# Nanobody design against a Fusobacterium histidine kinase

Target (a Fusobacterium histidine kinase, possibly a single domain of it): MMIGIFNKTEITVHLAQEYLDFPMVSRSLARRILSNIDKFKVVFLDFENIETIGQGFADEIFRVFKNKHPEISVIPLNTNEEIDFMIKRATNTKF

Starting nanobody (VHH, 113 residues): DVQLQASGGGSVQAGGSLRLSCVASQNISGLEAMGWYRQVPGSQRERVALIADTKIIYAGSVEGRFTISRDNAKNSIYLQMNNLKPEDSAVYYCRAYNNEFYWGQGTQVTVSS

Co-folded model of the target and the binder:
């Protein structure tokens, strides 16, 4: 029965609800969000009620973290076109 | 780039069923997520169902009536739509995510009362 506590391999982070007073612009906020999720296989990031994100925020999550943890899927939900563009821009940065 | 081809739309009476299909141009086991969206004129596209690895998400309005499934051998996902209602009438789009989003062309579903 204790195994059931650790059976989840996914988490959903509701960004607007969980980070109410934080604009989604900085790498430091991105790192704070990411510090809680590195043990999951699938992470849903819910962008409902988020109108824009910053380049540093997108880069830290969708390039830096994903390169460091290729085994973790980070799936954006409820994005608008601007957020989709910022994610695409971040993932197209090559090193 | 991932290319997606959706099919299976059509007209059906309320209470009926339809099955949508979406074929991807590459192995779907390599895609982080795939799903179905729908749009009625004058509204934004809304997520209907999404599958990522073994995890599935449904919109509340379709839960219990619609089922998303995946067939890696056919590079396809499906949406089985049961107990269809007039409010399910929309253009349905297949979508994939792998570092960025890809859309298929729409397929019209029309449910008459």
């Amino acid at each position: 029965m204790m195994i059931g506590i650790f059976n989840k391999t996914e988490i959903t982070v509701h960004l607007a609800q969980e980070y109410l007073d934080f604009p989604m612009v900085s790498r430091s906020l991105a790192r704070r969000i990411l510090s809680n999720i590195d043990k999951f296989k699938v992470v849903f990031l819910d962008f409902e009620n988020i109108e824009t994100i910053g380049q540093g925020f997108a880069d830290e999550i969708f390039r830096v973290f994903k390169n460091k943890h290729p085994e973790i899927s980070v799936i954006p939900l409820n994005t608008n076109e601007e957020i989709d563009f910022m994610i695409k821009r971040a993932t197209n940065t090559k090193f | 780039d991932v290319q997606l081809q959706a099919s299976g739309g059509g007209s059906v009476q309320a209470g009926g069923s339809l099955r949508l299909s979406c074929v991807a141009s590459q192995n779907i086991s390599g895609l982080e997520a795939m799903g179905w969206y729908r749009q009625v004129p004058g509204s934004q596209r809304e997520r209907v169902a999404l599958i990522a690895d073994t995890k599935i998400i449904y919109a509340g309005s379709v839960e219990g009536r619609f089922t998303i499934s995946r067939d890696n051998a056919k590079n396809s996902i499906y949406l089985q739509m049961n107990n269809l209602k007039p409010e399910d009438s929309a253009v349905y789009y297949c979508r994939a995510y792998n570092n960025e989003f890809y859309w298929g062309q729409g397929t019209q579903v029309t449910v008459s009362s």

The site spanned target strands carrying E10, V42, F44 and S73 to L77, with nearby loops and the helical residues F62, K66, D84, I87, K88 and T91. The nanobody's CDR2 lay against F44, CDR1 reached K66 and I75, and CDR3 ran from I75 and P76 to D84, K88 and T91. Nanobody numbering is sequential rather than by an antibody scheme.

All structures and outcomes here were computed, not measured, and real binding may differ. Each candidate was made from, and compared with, the best design so far, called the parent. Mutations are always in the nanobody.

## 1. Y97A and E100A

This pair of CDR3 mutations was predicted to weaken binding greatly. Y97 had rested on the target's I75 and P76, and E100 had formed a salt bridge with its K88. Alanine offers neither a ring nor a charge, and the complex could no longer be modelled reliably. The two effects could not be separated.

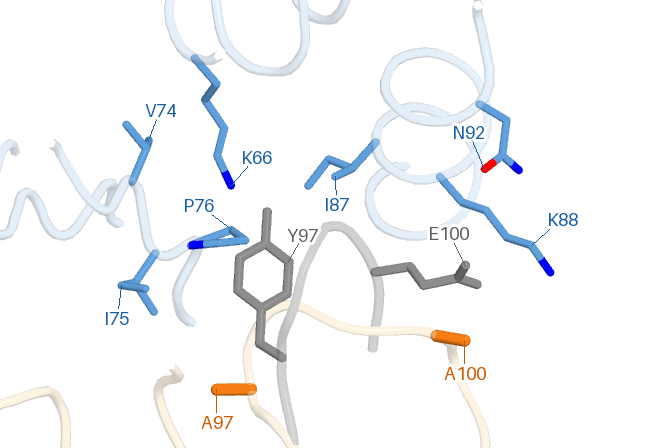
Y97A and E100A laid onto the parent's pose near I75, P76 and K88, with old side chains gray, new ones orange and target residues blue. In every panel, a dashed line is a polar contact in that particular model; the text goes by what most predictions agree on, which may be fewer bonds.

## 2. Y97S

Y97S alone was predicted to be very harmful. Serine keeps a hydroxyl but is too short to cover the target's I75 and P76 as the ring had. No dependable pose emerged, suggesting that this nonpolar contact helped anchor CDR3.

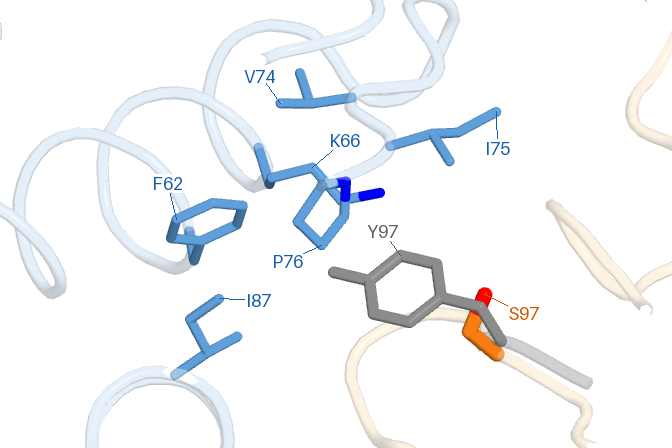
Y97S beside the target's I75, P76 and I87.

## 3. Y97K

With Y97K, predicted binding weakened sharply, and the nanobody's placement became uncertain. Lysine has length but no flat face, and its charge probably suited the nonpolar I75 and P76 of the target poorly.

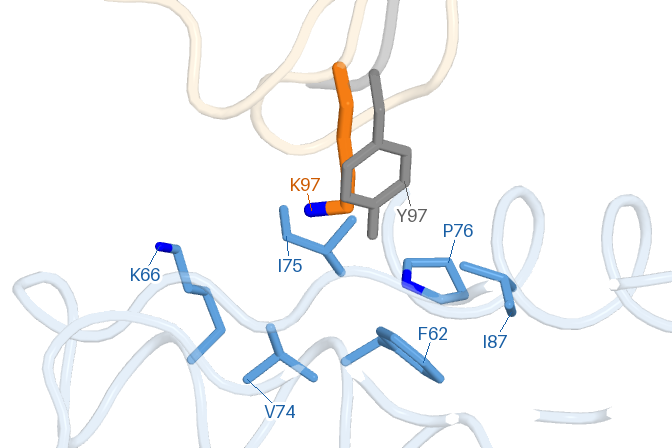
Y97K with target residues K66, I75 and P76.

## 4. N99I

The CDR3 mutation N99I was predicted to be highly harmful. N99 had lain against the target's T91, and the mutant gave no trustworthy pose. The lost contact alone did not explain so large an effect, though a branched isoleucine may have disfavored a loop shape that asparagine allowed.

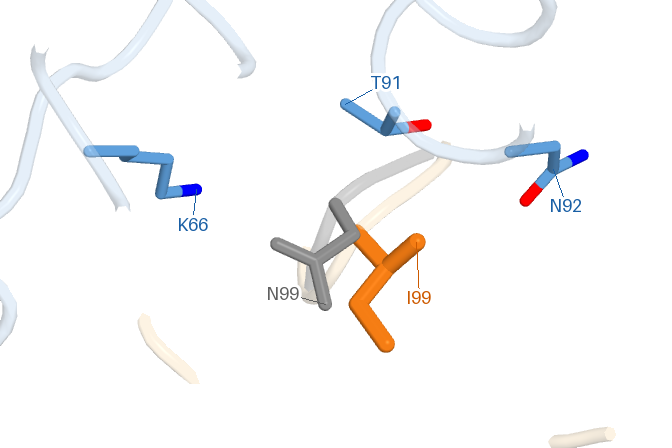
N99I near the target's T91 and N92.

## 5. A52V and Y97W

Together, A52V and Y97W were predicted to weaken binding substantially. A52 in CDR2 had touched the target's F44, while Y97 covered I75 and P76. Both mutations add bulk, so crowding at either spot might explain why no clear binding mode was found.

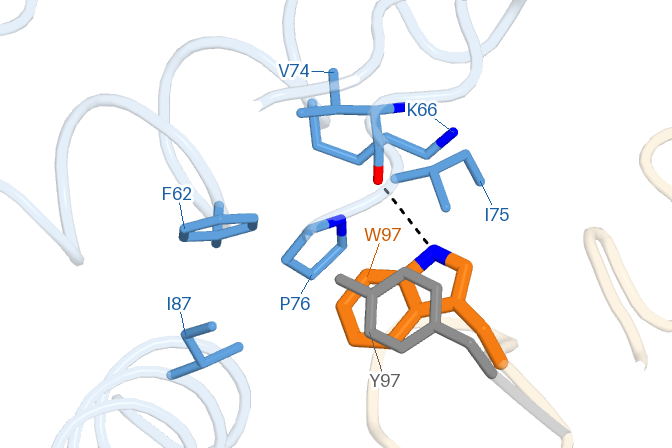
Y97W among target residues F62, I75, P76 and I87.

## 6. K55T and Y97R

K55T with Y97R was predicted to be strongly harmful. In CDR2, K55 had hydrogen-bonded to the target's T9, paired with E10 and leaned on F44. Threonine removed its charge, while arginine brought one to the position facing I75 and P76. The pose became unreliable, and either mutation could have been responsible.

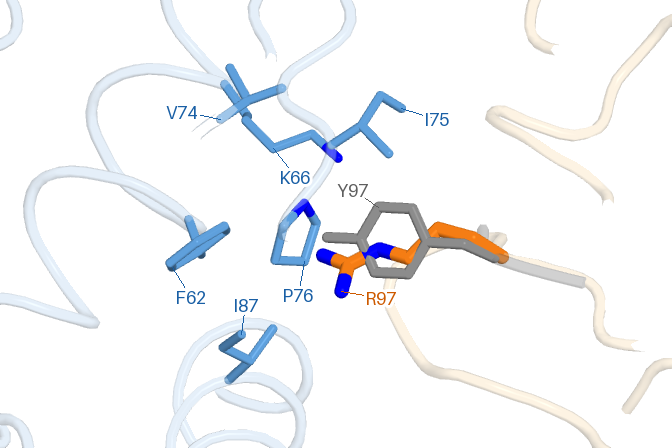
Y97R laid onto the parent's pose beside the target's I75 and P76.

## 7. D53V and Y97L

A large loss of binding was predicted for D53V plus Y97L. Valine could not keep the salt bridge between CDR2's D53 and the target's K41. Leucine kept position 97 nonpolar but lacked the flat ring that had met I75 and P76. No credible complex resulted, and the cause remained unresolved.

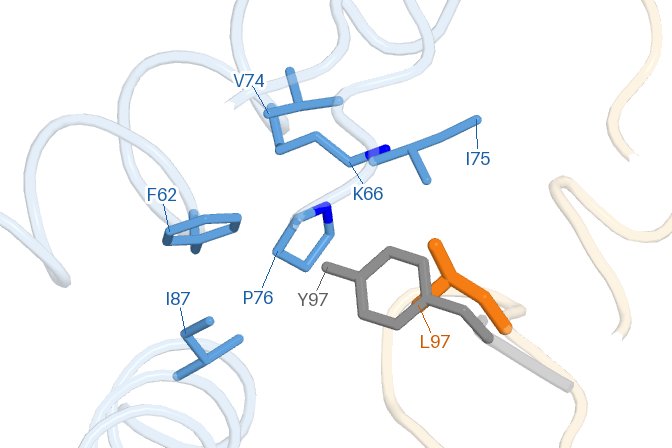
Y97L next to the target's I75, P76 and I87.

## 8. F101D

F101D was predicted to weaken binding severely. This CDR3 ring had packed against the target's P76 and D84. Aspartate removed that surface and would put a negative charge near D84, either of which might explain the failure to find a convincing pose.

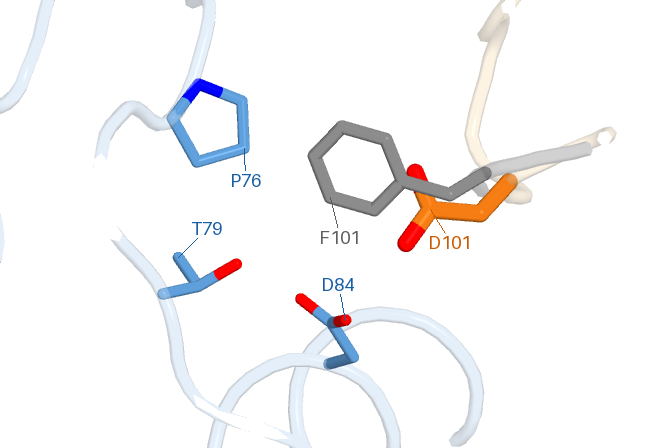
F101D laid onto the parent's pose near the target's P76, T79 and D84.

## 9. D53Q and E100A

D53Q combined with E100A was predicted to strengthen binding. The salt bridges to the target's K41 and K88 both disappeared, leaving Q53 grazing V42 and A100 just reaching T91. Elsewhere, the nanobody's T54 gained a hydrogen bond to E10 and contact with V42, and its E32 met I75. The K55 hydrogen bond to T9, the I57 contact with F44 and the R95 salt bridge with D84 were lost.

The benefit may have come from a resettling of the interface, and neither mutation could be credited alone. Both were carried forward. The result also suggested that Y97A had been the main problem in candidate 1.

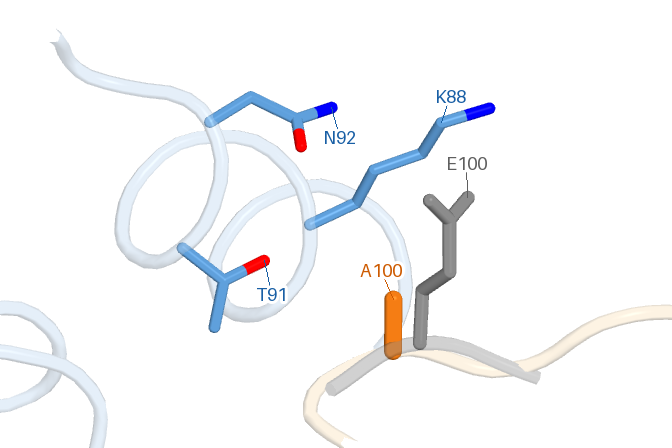
E100A beside target residues K88, T91 and N92.

## 10. E32Q

In CDR1, E32Q was predicted to be harmful. E32 had formed a salt bridge with the target's K66 and touched S73 and I75, whereas the neutral glutamine retained only I75. The nanobody's R95 regained D84, but T54 lost contact with V42, K55 its packing on E10, and N99 its packing on T91. Since glutamine is about the size of glutamate, the charge was probably what mattered.

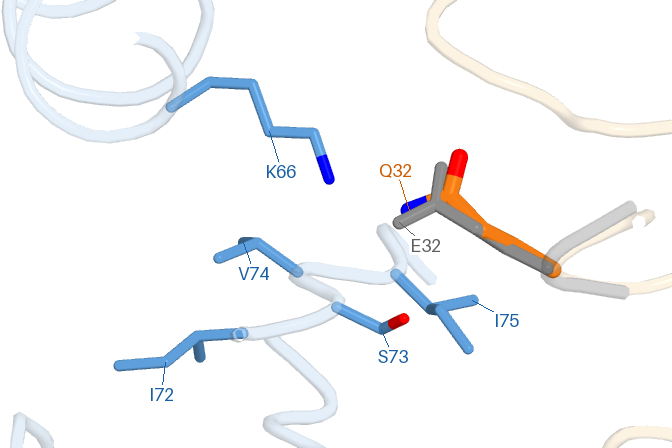
E32Q with the target's K66, S73 and I75.

## 11. F101L

Binding was predicted to weaken greatly with F101L. Leucine preserved the nonpolar character of the ring that had met the target's P76 and D84, yet no reliable pose was obtained. Taken with F101D, this suggested a need for the ring's size or flat shape.

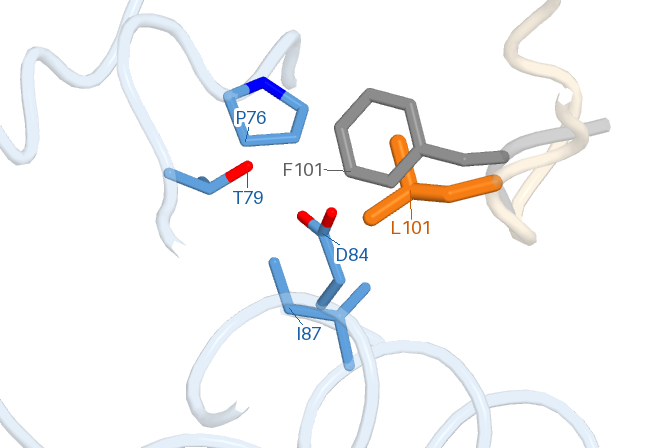
F101L near the target's P76, D84 and I87.

## 12. A100V

A100V was predicted to weaken binding. Alanine had only brushed the target's T91, while valine packed against both K88 and T91. Next door, the nanobody's N99 lost its packing on T91 and hydrogen-bonded to K66 instead. The added bulk may have nudged CDR3 into a less favorable position.

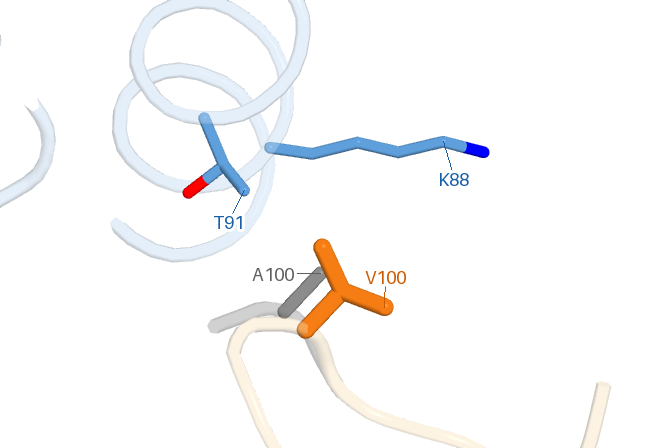
A100V beside the target's K88 and T91.

## 13. E32Y and Y97T

The mutations E32Y and Y97T were predicted to be very harmful together. Tyrosine removed the charge that paired with the target's K66. Threonine replaced a side chain that, in this parent, covered I75 and P76 and hydrogen-bonded to the V74 backbone. The binding mode became uncertain, plausibly because of both losses.

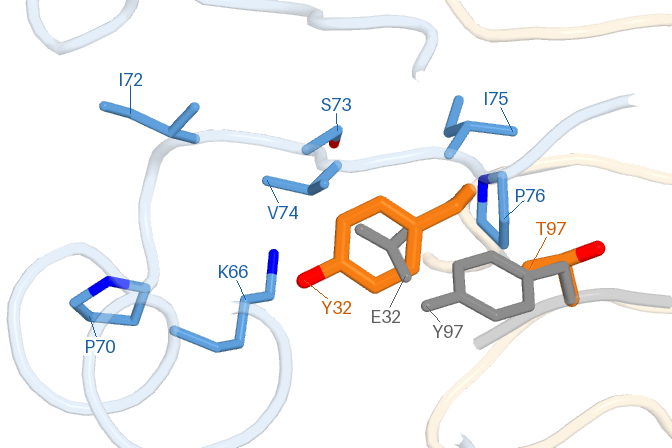
E32Y and Y97T laid onto the parent's pose near the target's K66, V74, I75 and P76.

## 14. E32D and Y97F

Pairing E32D with Y97F was predicted to be helpful. D32 kept the salt bridge to the target's K66 and the contacts with S73 and I75, and added a hydrogen bond to S73. F97 gave up the hydrogen bond to V74 but stayed on I75 and P76 and also reached I87. The nanobody's R95 paired with D84 again.

Preserving the acid and the ring while adjusting their fit seemed to suit the site, though their separate contributions were unknown. Both mutations entered the parent.

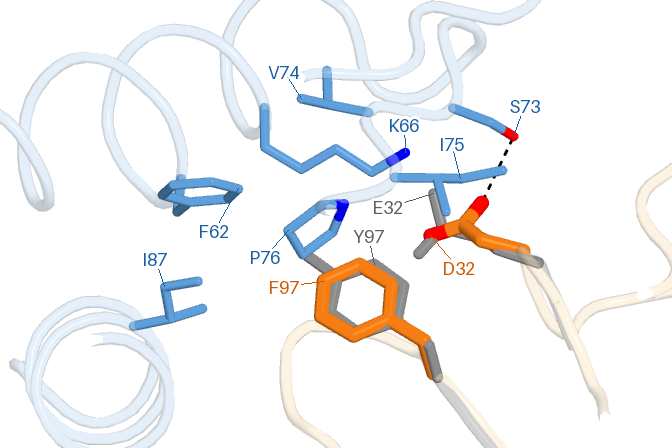
Y97F and E32D with target residues K66, S73, I75, P76 and I87.

## 15. I57Y and F97I

I57Y alongside F97I was predicted to weaken binding drastically. I57 in CDR2 had touched the target's L77 in this parent, and F97 had covered I75, P76 and I87. The candidate had no dependable pose. Losing the ring at 97 was a plausible cause, but the larger residue at 57 could also have contributed.

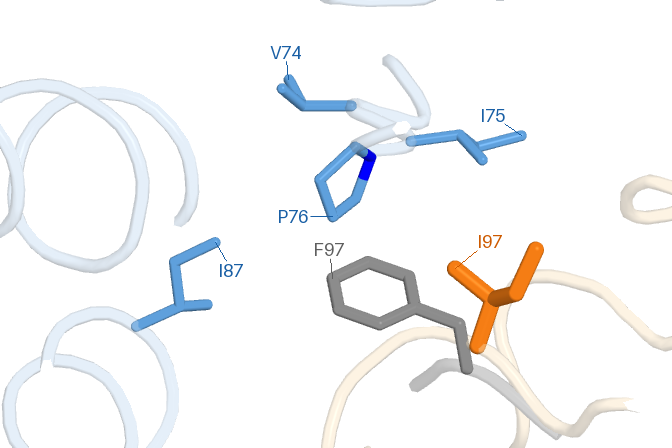
F97I next to the target's I75, P76 and I87.

## 16. K55V

K55V was predicted to strengthen binding greatly. Valine gave up the salt bridge with the target's E10 but still packed against E10 and F44, and added V42. The nanobody's L50 gained contact with F44, its framework R47 met L77, and A52 moved from F44 to V42. D32 lost touch with I75, and T54 lost its hydrogen bond to E10.

A compact nonpolar side chain probably fitted the V42 and F44 surface better than a flexible lysine, whose salt bridge may have been worth little in competition with water. This candidate became the parent.

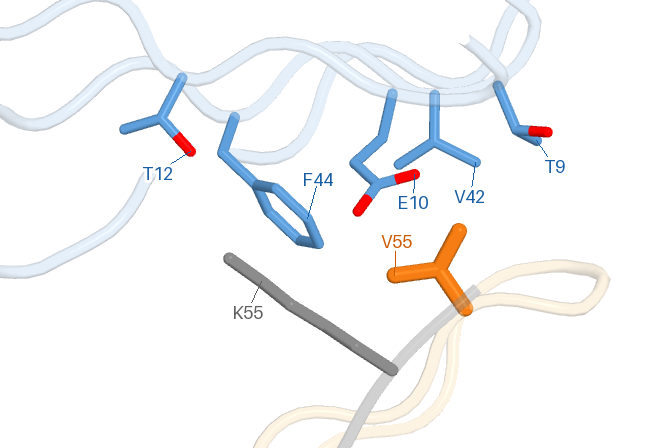
K55V against the target's E10, V42 and F44.

## 17. I57F

For I57F, the prediction was a major weakening of binding. I57 had packed against the target's F44, but phenylalanine made no lasting contact with the target. The larger, rigid ring apparently could not use the space that isoleucine had filled.

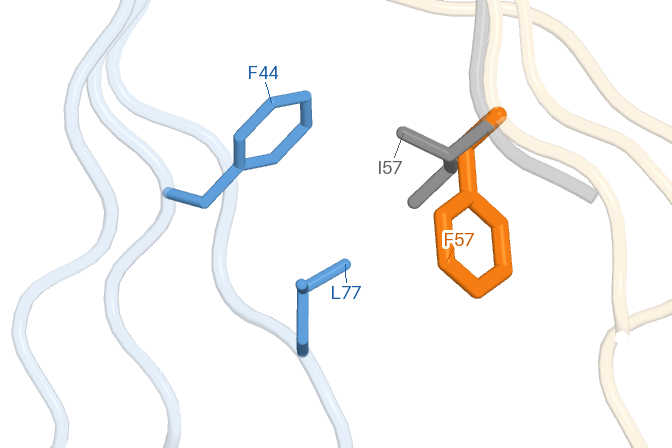
I57F near the target's F44 and L77.

## 18. A52N

A52N was predicted to be severely harmful. A52 had sat against the target's V42, and with asparagine the nanobody could not be placed reliably. A larger, polar group was probably hard to accommodate on that nonpolar surface.

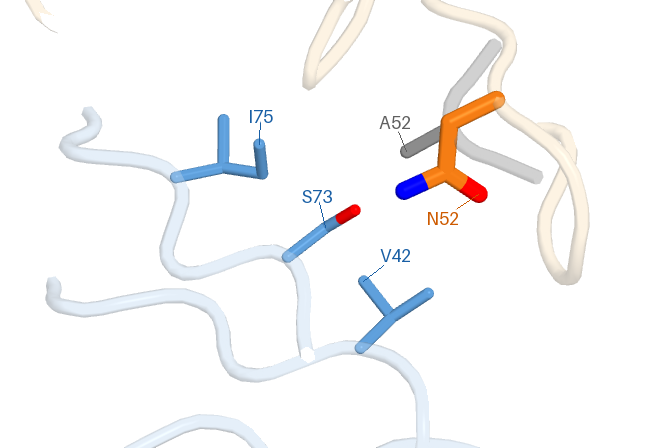
A52N laid onto the parent's pose near the target's V42, S73 and I75.

## 19. A33V and F97P

Combining A33V with F97P was predicted to weaken binding by a wide margin. A33 in CDR1 had touched the target's I75, and F97 had lain against F62, P76 and I87. Valine may have crowded I75, while proline removed the aromatic ring and constrained the CDR3 backbone. No convincing pose remained to distinguish these explanations.

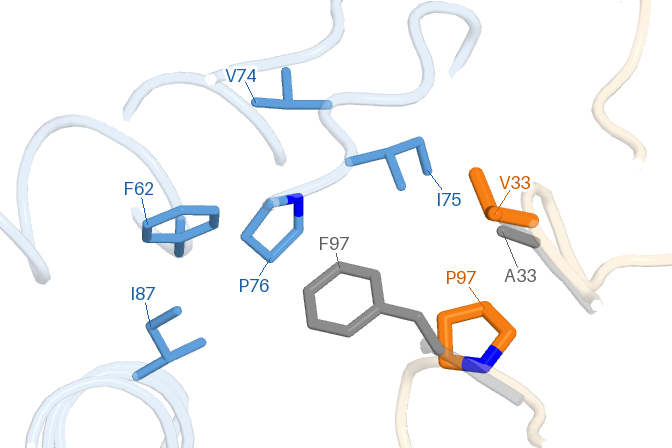
F97P and A33V laid onto the parent's pose among the target's F62, I75, P76 and I87.

## The final design

The best design overall was candidate 16, carrying E32D, D53Q, K55V, Y97F and E100A. It was predicted to bind much more strongly than the starting nanobody, with a confidently modelled interface.

Final sequence: DVQLQASGGGSVQAGGSLRLSCVASQNISGLDAMGWYRQVPGSQRERVALIAQTVIIYAGSVEGRFTISRDNAKNSIYLQMNNLKPEDSAVYYCRAFNNAFYWGQGTQVTVSS

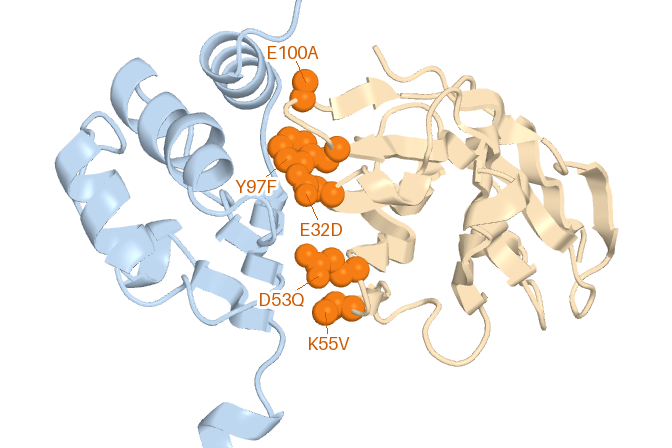
The whole final complex, with the target pale blue, the nanobody pale orange and side chains that differ from the start as orange spheres.

## What this target wants from a binder

The predictions favored two aromatic anchors in CDR3: F97 against the target's F62, P76 and I87, and F101 against P76 and D84. Every candidate with something other than phenylalanine or tyrosine at 97 fared far worse, though most carried a second mutation. At 101, neither leucine nor aspartate could stand in for the ring. Nearby, asparagine was preferred to isoleucine at 99, and alanine to valine at 100.

Over the target's V42 and F44, the predictions favored closely fitting aliphatic side chains. The nanobody's L50, A52, V55 and I57 covered this surface, with valine at 55 giving the clearest gain.

Among polar contacts, they favored an acid at nanobody position 32, facing the target's K66. In the final model, R95 also paired with the target's D84, and Q53 hydrogen-bonded to S73 and the backbones of K41 and E71. Salt bridges to the target's E10, K41 and K88 appeared dispensable.

The predictions argued against removing either CDR3 ring, neutralizing position 32, or adding bulk at the nanobody's small or closely packed positions 52, 57 and 100.